# Side-chain replacements in a nanobody directed at a Spiroplasma acyl carrier protein

Target, acyl carrier protein from an unclassified Spiroplasma: MNILKELKTLIDTENIRVRVKNITPTTKFAESGIDSLDLVNLAMAIESKHGITIDDATLLSLKEKSVQDFIDVIEKQVAAKNK

Starting nanobody binder, numbered sequentially along the chain: QVQLVESGGGSVQAGGSLRLSCAASGNFYFHHHTGWFRQAPGKEREGVAALVLMDDTIYYADSVKGRFTVSLDNAKNTVYLQMNSLKPEDTALYYCAAGGWVTKWGFDEWKFNWYWGQGTQVTVSA

Co-folded model of the target and the binder:
């Protein structure tokens, strides 16, 4: 499971406009050009693919956090689903 | 089975108003976002408005800004589109949608599970 690769693929294929050359784990969403609709769209694509749910309160908190923080949330939800 | 049902369409003269409703049936719950779309005769379907539930951000197409308003009534599980100062160019079949990728310019139904209704017709005469 390579969540970073999945996110980068979605950003590229869906023409999400970013202000950085490369999306990395340390990239902050607030500095990336990813807006609220973009973040929600990414989350919904990930939810659909992995069969998980990420609540809106968690997504709202991620706006001020990094790509790695989003990956950590996703991996935690996948682990919880698989128990 | 989930079903979205649009209502409130009709015929009005230019300058008039209409309020569209989109009610969800079954155990469906609006999740993350919802949107309104329209398709005029001979044209591609286009996005009208999107509501992002996370932070209540709303996106409107430039052609409807200042005239249309989106709202959600959680108690009724219903999203609304208030359309004021209607123009003949607003004539179209209007759809609500949920559960998919919502863009400011349209939607991409083939990427994820979209739920949308059969639409409600709005006709605006000069």

All structures and binding outcomes here are computational predictions, and none has been tested experimentally.

## 1. Positions 33 and 112

The first design changes the binder's His33 to Gln in CDR1 and Phe112 to Leu in CDR3. His33 lies against the target's Val40 and Met44 and hydrogen-bonds to Asn41, while Phe112 has no persistent contact.

The pair is predicted to strengthen binding, and this design becomes the parent sequence. Gln33 preserves the histidine's contacts, and Leu112 reaches the target's Met44 and Glu47. The added packing may explain the gain, although neither replacement is tested alone.

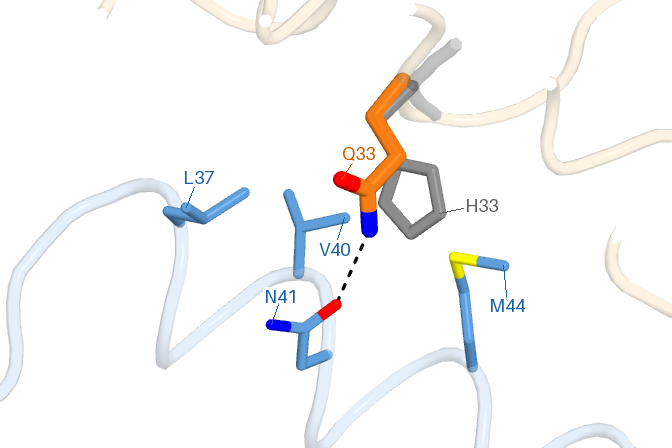
His33 to Gln near the target's Val40, Asn41 and Met44, with the old side chain gray, the new one orange and target residues blue. Dashes in these pictures mark polar contacts in a single prediction; the description keeps to bonds found in a majority of the models.

## 2. Positions 54 and 55

In the binder's CDR2, Met54 changes to His and Asp55 to Tyr. Met54 nestles among the target's Ser36, Leu39, Val40, Asp56, Leu59, Leu60 and Lys63. Asp55 hydrogen-bonds to target Ser36 and forms a salt bridge with Lys63.

Predicted binding weakens sharply, with no reliable placement of the binder. A polar ring probably suits the largely hydrophobic pocket poorly, and tyrosine cannot supply the salt bridge.

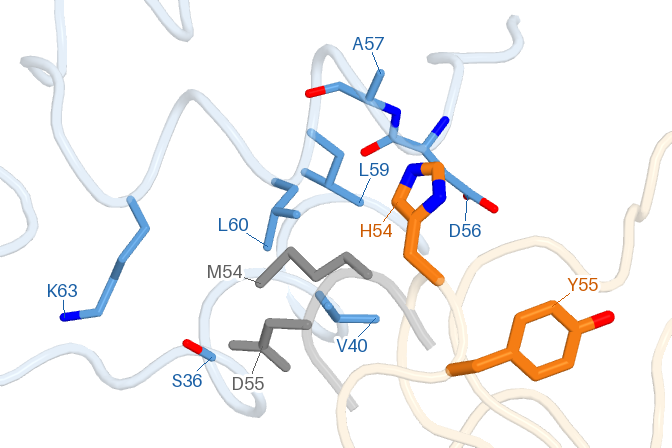
Met54 to His and Asp55 to Tyr, with the target's Ser36, Val40, Leu59, Leu60 and Lys63.

## 3. Positions 53 and 114

This design changes the binder's Leu53 to Pro in CDR2 and Trp114 to Leu in CDR3. The old residues only graze the target, at Asp56 and Met44 respectively.

The replacements are predicted to weaken binding greatly and leave the orientation uncertain. Such slight contacts do not explain the loss; proline may distort the backbone between two interface residues, the binder's Val52 and Met54.

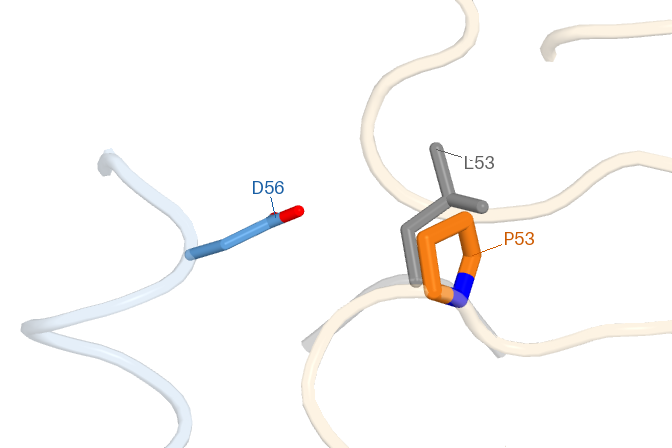
Leu53 to Pro beside the target's Asp56.

## 4. Positions 53 and 55

Binder Leu53, just within reach of target Asp56, changes to Phe. Binder Asp55, the partner of target Ser36 and Lys63, changes to Arg.

A large drop in binding is predicted, and no dependable complex emerges. Arginine puts a positive charge where a negative one paired with Lys63, so repulsion is plausible, though the bulkier phenylalanine may contribute.

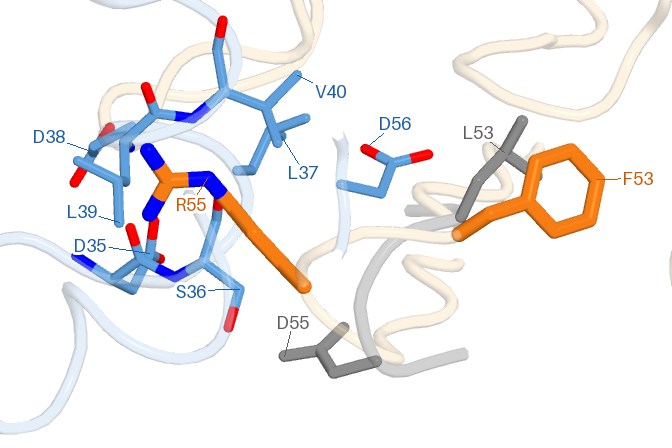
Asp55 to Arg and Leu53 to Phe, laid onto the parent pose near the target's Ser36, Val40 and Asp56.

## 5. Positions 53 and 112

The binder's replacements are Leu53 to Trp and Leu112 to Asn. Leu53 brushes the target's Asp56, and Leu112 rests against its Met44 and Glu47.

Binding is predicted to be much weaker. Trp53 still only skims Asp56, and Asn112 has no lasting contact, although the binder's Trp101 now meets target Glu14, Asn41 and Ala45. Lost nonpolar packing at 112 and unproductive bulk at 53 are both possible causes.

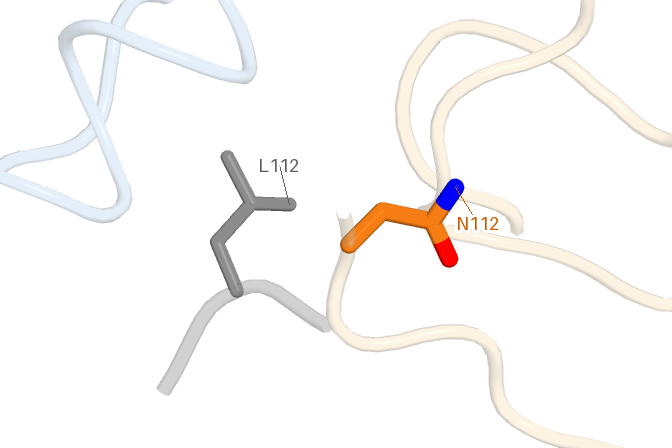
Leu112 to Asn, with the parent binder laid onto the new pose and no target residue close enough to draw.

## 6. Positions 54 and 101

Here the binder's Met54 changes to Arg, as does Trp101 in CDR3. Met54 fills the pocket around target Val40, Leu59 and Leu60, whereas Trp101 lightly touches target Glu47, Ile52 and Thr53.

The combination is predicted to weaken binding severely, and the binder's position is unresolved. Burying a charge among hydrophobic residues near target Lys63 is probably costly; the share due to Arg101 is unknown.

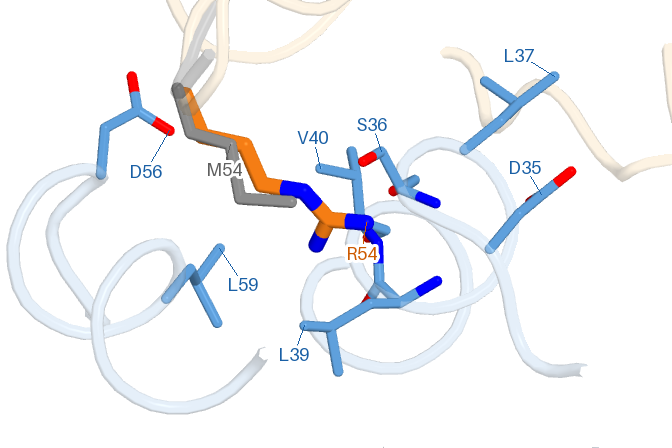
Met54 to Arg, laid onto the parent pose among the target's Ser36, Leu39, Val40 and Leu59.

## 7. Positions 54 and 55

The binder takes Met54 to Leu and Asp55 to Asn. Met54 occupies the target's Val40, Leu59 and Leu60 pocket, and Asp55 engages its Ser36 and Lys63.

Although conservative, these replacements are predicted to weaken binding markedly, without a trustworthy pose. Branched leucine may not reach where flexible methionine does, and neutral asparagine gives up the salt bridge.

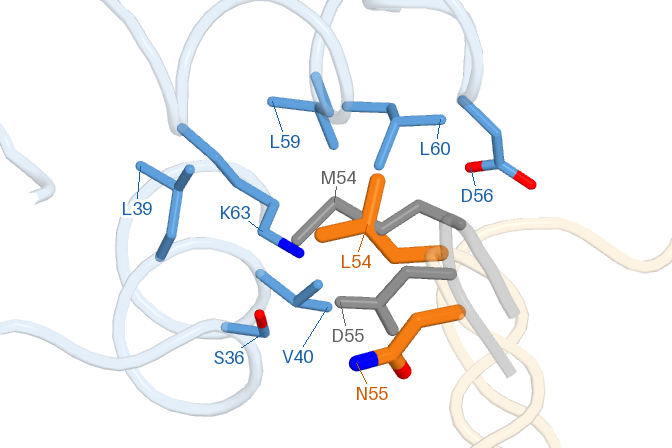
Met54 to Leu and Asp55 to Asn, with the target's Ser36, Val40, Leu59, Leu60 and Lys63.

## 8. Positions 32 and 101

This design combines His32 to Ala in the binder's CDR1 with Trp101 to Arg. His32 sits against target Val40, Met44 and Leu59 and hydrogen-bonds to Glu47, Asp56 and the Ile54 backbone. Trp101 skirts target Glu47, Ile52 and Thr53.

Predicted binding falls steeply, and no well-defined complex is found. Alanine lacks both the ring's packing surface and its hydrogen-bonding nitrogens, a likely contributor to the loss.

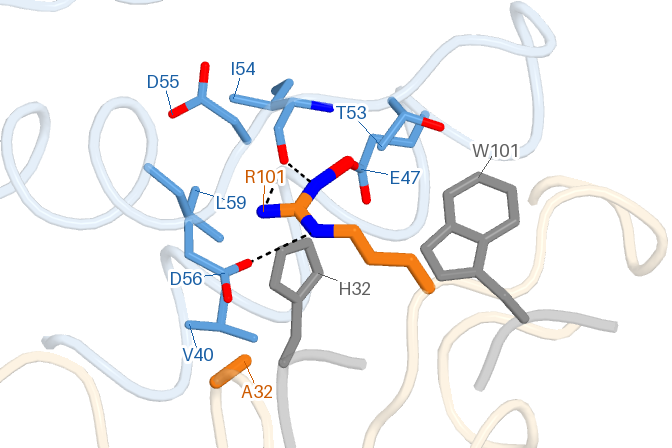
His32 to Ala and Trp101 to Arg, with the target's Val40, Glu47, Ile54, Asp56 and Leu59.

## 9. Positions 31 and 114

In the binder, His31 of CDR1 changes to Leu and Trp114 to Tyr. His31 leans on and hydrogen-bonds to target Glu47, while Trp114 grazes target Met44.

The design is predicted to weaken binding. The binder shifts, leaving Leu31 in marginal contact with Met44 and Tyr114 without a consistent partner. Binder Lys104 gains a salt bridge to target Asp38, which apparently does not offset the lost Glu47 hydrogen bond.

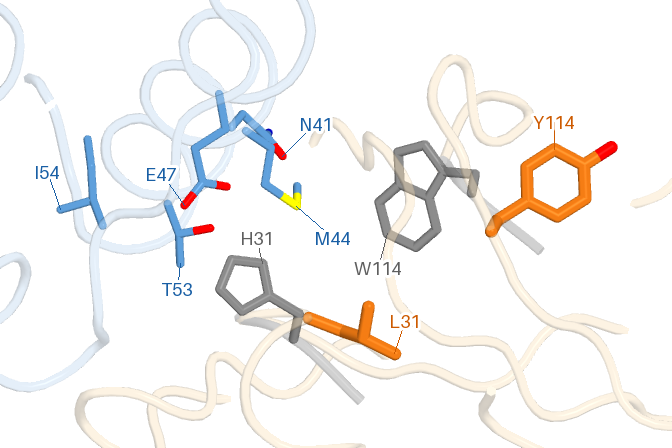
His31 to Leu and Trp114 to Tyr near the target's Met44 and Glu47.

## 10. Positions 52 and 53

The binder's CDR2 receives Val52 to Trp and Leu53 to Tyr. Val52 fits against target Ser36, Leu37 and Val40, and Leu53 has a glancing contact with target Asp56.

Far weaker binding is predicted, with the docking geometry in doubt. Adjacent aromatic rings may crowd a surface that compact valine fits closely.

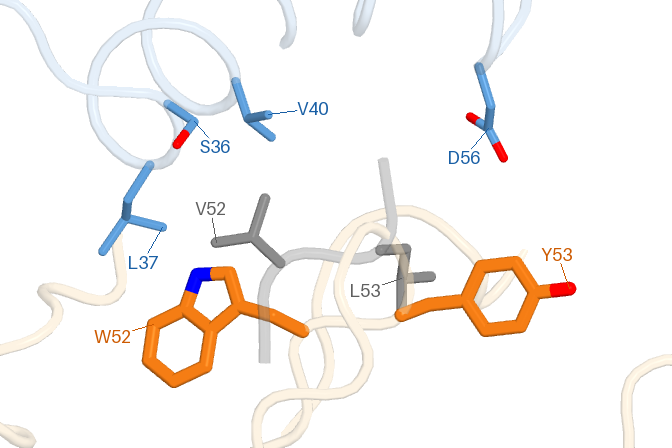
Val52 to Trp and Leu53 to Tyr, with the target's Ser36, Leu37, Val40 and Asp56.

## 11. Positions 32 and 54

Binder His32, which bonds to target Glu47, Asp56 and the Ile54 backbone, changes to Ser. Binder Met54, seated among target Val40, Leu59 and Leu60, changes to Arg.

Together they are predicted to weaken binding drastically, and the model settles on no credible arrangement. Serine is probably too short to span histidine's partners, while arginine brings charge into a mostly nonpolar site.

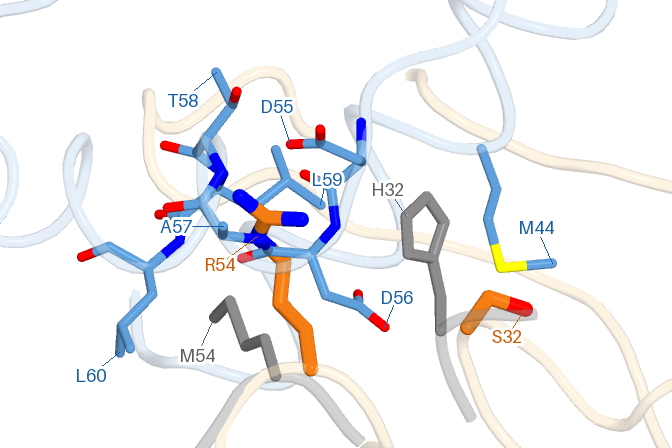
Met54 to Arg and His32 to Ser, laid onto the parent pose near the target's Met44, Asp56, Leu59 and Leu60.

## 12. Positions 54 and 101

The binder's replacements are Met54 to Tyr and Trp101 to Tyr. Met54 contacts the target pocket that includes Leu39, Val40 and Leu59; Trp101 brushes target Glu47, Ile52 and Thr53.

The result is a large predicted weakening of binding. Tyr54 keeps most pocket contacts and hydrogen-bonds to the target's Ser36 backbone, but no longer touches Leu39. Tyr101 has no sustained contact, and binder Tyr59 loses its hydrogen bond to target Asp35. The rigid ring at 54 may fit less well, though these differences hardly explain so large a loss.

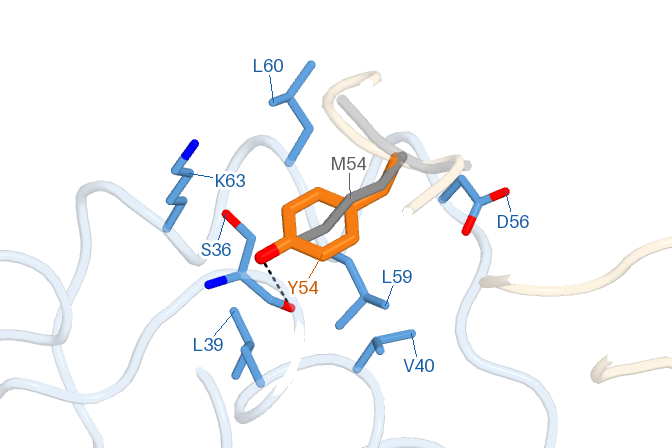
Met54 to Tyr among the target's Ser36, Leu39, Val40, Leu59 and Leu60.

## 13. Positions 57 and 101

This design changes the binder's Thr57 to Trp in CDR2 and Trp101 to Tyr. Both old residues are peripheral, Thr57 near target Ser36 and Trp101 near target Glu47, Ile52 and Thr53.

Binding is predicted to weaken substantially. In a shifted pose, Trp57 meets target Leu37, Tyr101 meets target Asn41, and binder Leu53 settles against target Val40, Asp56 and Leu59. However, binder His31 loses its packing with Glu47, and binder Val52 and Met54 leave Ser36. The new contacts seem to come at the expense of better ones.

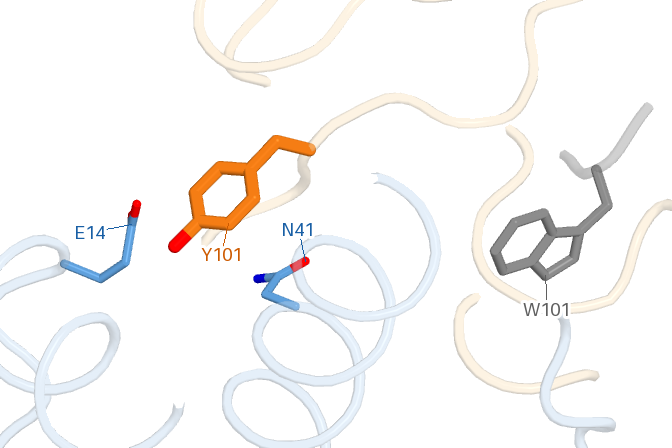
Trp101 to Tyr near the target's Glu14 and Asn41, with the parent binder laid onto the new pose.

## 14. Positions 32 and 33

Within the binder's CDR1, His32 changes to Leu and Gln33 to Val. Both old residues cover target Val40 and Met44. His32 also bonds to target Glu47, Asp56 and the Ile54 backbone, and Gln33 to target Asn41.

The pair is predicted to weaken binding greatly, and the binder cannot be placed with confidence. Neither new side chain can hydrogen-bond, suggesting that hydrophobic coverage alone is insufficient here.

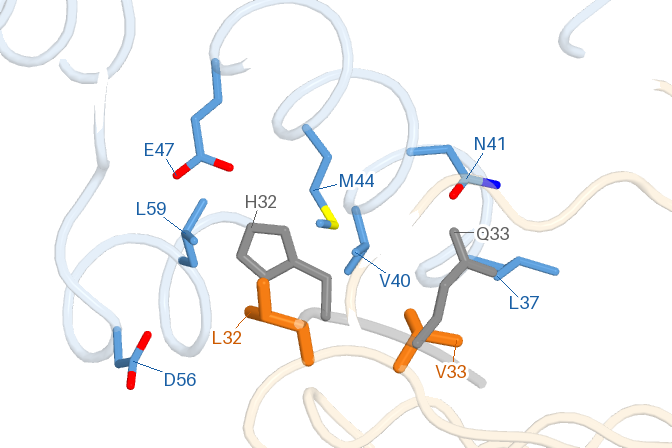
His32 to Leu and Gln33 to Val, with the target's Val40, Asn41, Met44, Glu47 and Asp56.

## 15. Positions 32 and 101

The binder takes His32 to Ser and Trp101 to Arg. His32 links the target's Val40 and Met44 surface to its Glu47 and Asp56, while Trp101 lies at the margin by target Thr53.

Predicted binding is far weaker, with no reliable binding mode. As with alanine in design 8, a small residue probably cannot replace the imidazole, although both designs also carry Arg101.

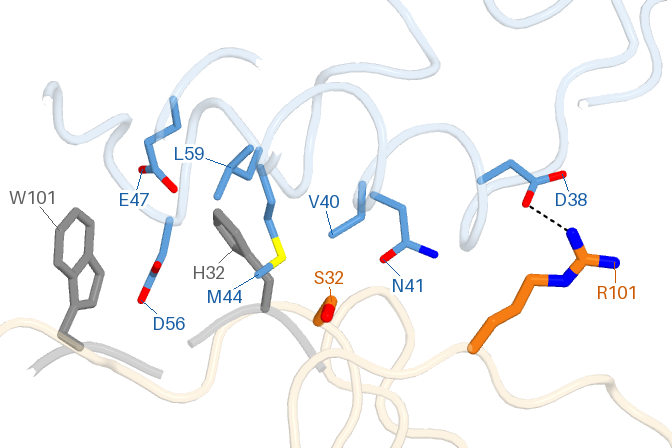
His32 to Ser and Trp101 to Arg, with the target's Val40, Met44, Glu47 and Asp56.

## 16. Positions 52 and 59

In the binder's CDR2, Val52 changes to Ser and Tyr59 to Met. Val52 abuts target Ser36, Leu37 and Val40. Tyr59 lies across target Asp35 and Leu37, hydrogen-bonding to Asp35 and the Leu37 backbone.

A severe weakening of binding is predicted, and the pose is indeterminate. Serine offers less nonpolar surface and methionine lacks the hydroxyl, so both may loosen the hold around Leu37.

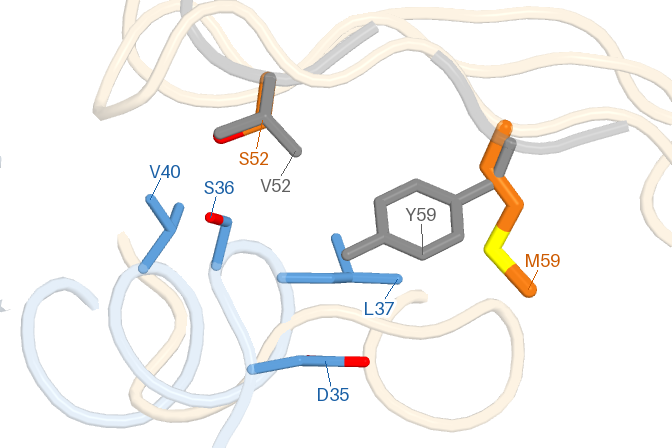
Tyr59 to Met and Val52 to Ser, laid onto the parent pose beside the target's Asp35, Ser36, Leu37 and Val40.

## 17. Positions 101 and 104

The binder's CDR3 receives Trp101 to Leu and Lys104 to Ile. Trp101 skims target Glu47, Ile52 and Thr53, and Lys104 has no persistent contact in the parent sequence.

These replacements are predicted to strengthen binding, and the design becomes the new parent sequence. Leu101 just reaches Thr53, and Ile104 has no lasting target partner. Binder Tyr59 exchanges its hydrogen bond to target Asp35 for one to the Ser36 backbone. The contacts do not clearly explain the gain, which may reflect a better-settled CDR3.

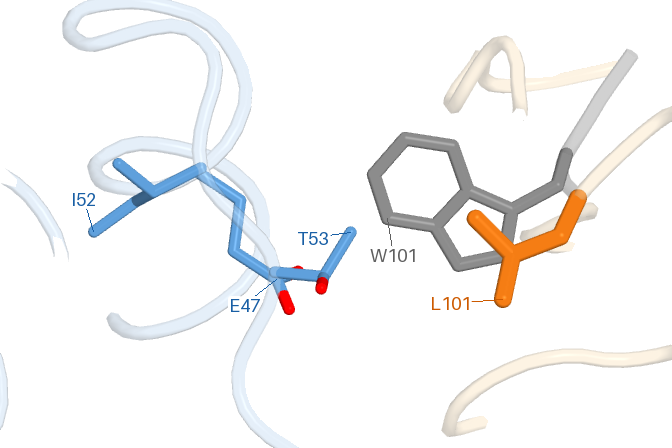
Trp101 to Leu near the target's Glu47, Ile52 and Thr53.

## 18. Positions 52 and 99

Binder Val52, set against target Ser36, Leu37 and Val40, changes to Glu. Binder Gly99 in CDR3, which grazes target Met44, changes to Ser.

The design is predicted to weaken binding sharply and yields no dependable orientation. A carboxylate is probably unfavorable against this largely nonpolar patch, and serine may restrict the loop's backbone.

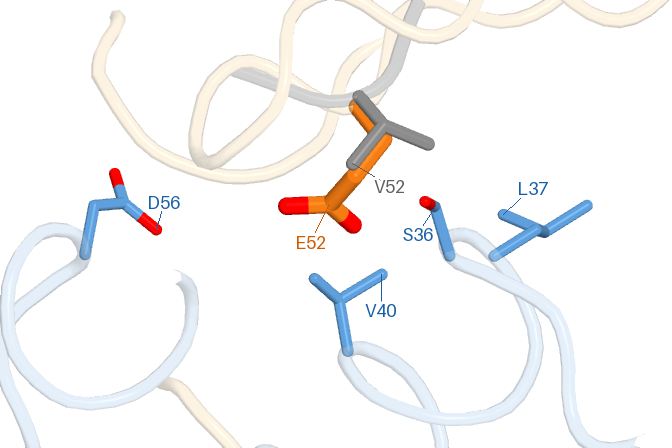
Val52 to Glu, laid onto the parent pose by the target's Ser36, Leu37 and Val40.

## 19. Positions 52 and 54

The binder's replacements are Val52 to Trp and Met54 to Lys. Both old residues touch target Ser36 and Val40, with Val52 extending to Leu37 and Met54 to Leu39, Leu59 and Leu60.

Much weaker binding is predicted, with the complex poorly defined. Tryptophan may be too large, and lysine, though flexible like methionine, would bury a charge near target Lys63.

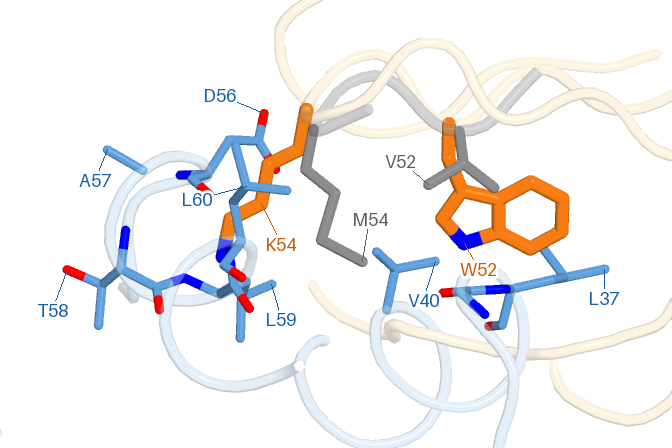
Met54 to Lys and Val52 to Trp, laid onto the parent pose among the target's Ser36, Leu37, Val40, Leu59 and Leu60.

## Final sequence and target preferences

Design 17 is the best overall, carrying His33 to Gln, Trp101 to Leu, Lys104 to Ile and Phe112 to Leu. It has a confidently modelled interface and is predicted to bind far more strongly than the starting nanobody.

Final sequence: QVQLVESGGGSVQAGGSLRLSCAASGNFYFHHQTGWFRQAPGKEREGVAALVLMDDTIYYADSVKGRFTVSLDNAKNTVYLQMNSLKPEDTALYYCAAGGLVTIWGFDEWKLNWYWGQGTQVTVSA

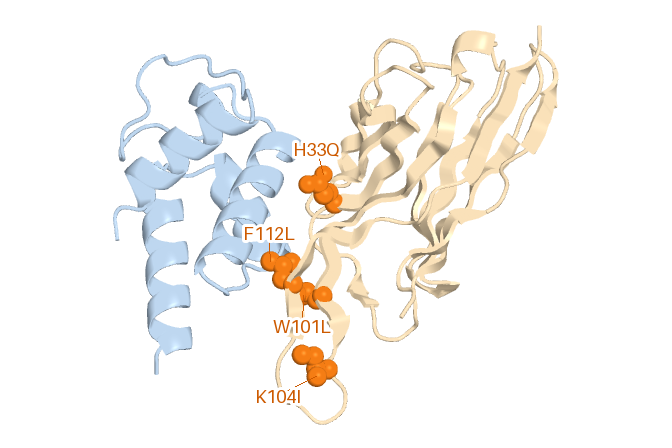
The final complex, with the target pale blue, the binder pale orange and side chains that differ from the start as orange spheres.

The predictions favor a binder that covers the target's hydrophobic helical surface while hydrogen-bonding to its polar rim. In CDR1, they favor histidine at 31 for target Glu47, histidine at 32 for both packing and bonds to Glu47, Asp56 and the Ile54 backbone, and a hydrogen-bonding residue such as glutamine at 33 for Asn41.

In CDR2, the preference is for compact, nonpolar valine at 52, leucine at 53, and flexible methionine at 54 for the pocket of target Leu39, Val40, Leu59 and Leu60. Aspartate at 55 complements target Lys63, and tyrosine at 59 bonds to the backbone of target Ser36 and Leu37. CDR3 contributes less directly, with Leu112 against target Glu47 and Trp114 against target Met44; aliphatic residues at 101 and 104 are favored together.

The predictions disfavor charges or rings at binder positions 52 and 54, proline or aromatics at 53, loss of the negative charge at 55, and removal of CDR1 hydrogen bonds. Because every design pairs two replacements, these preferences for individual positions remain inferences.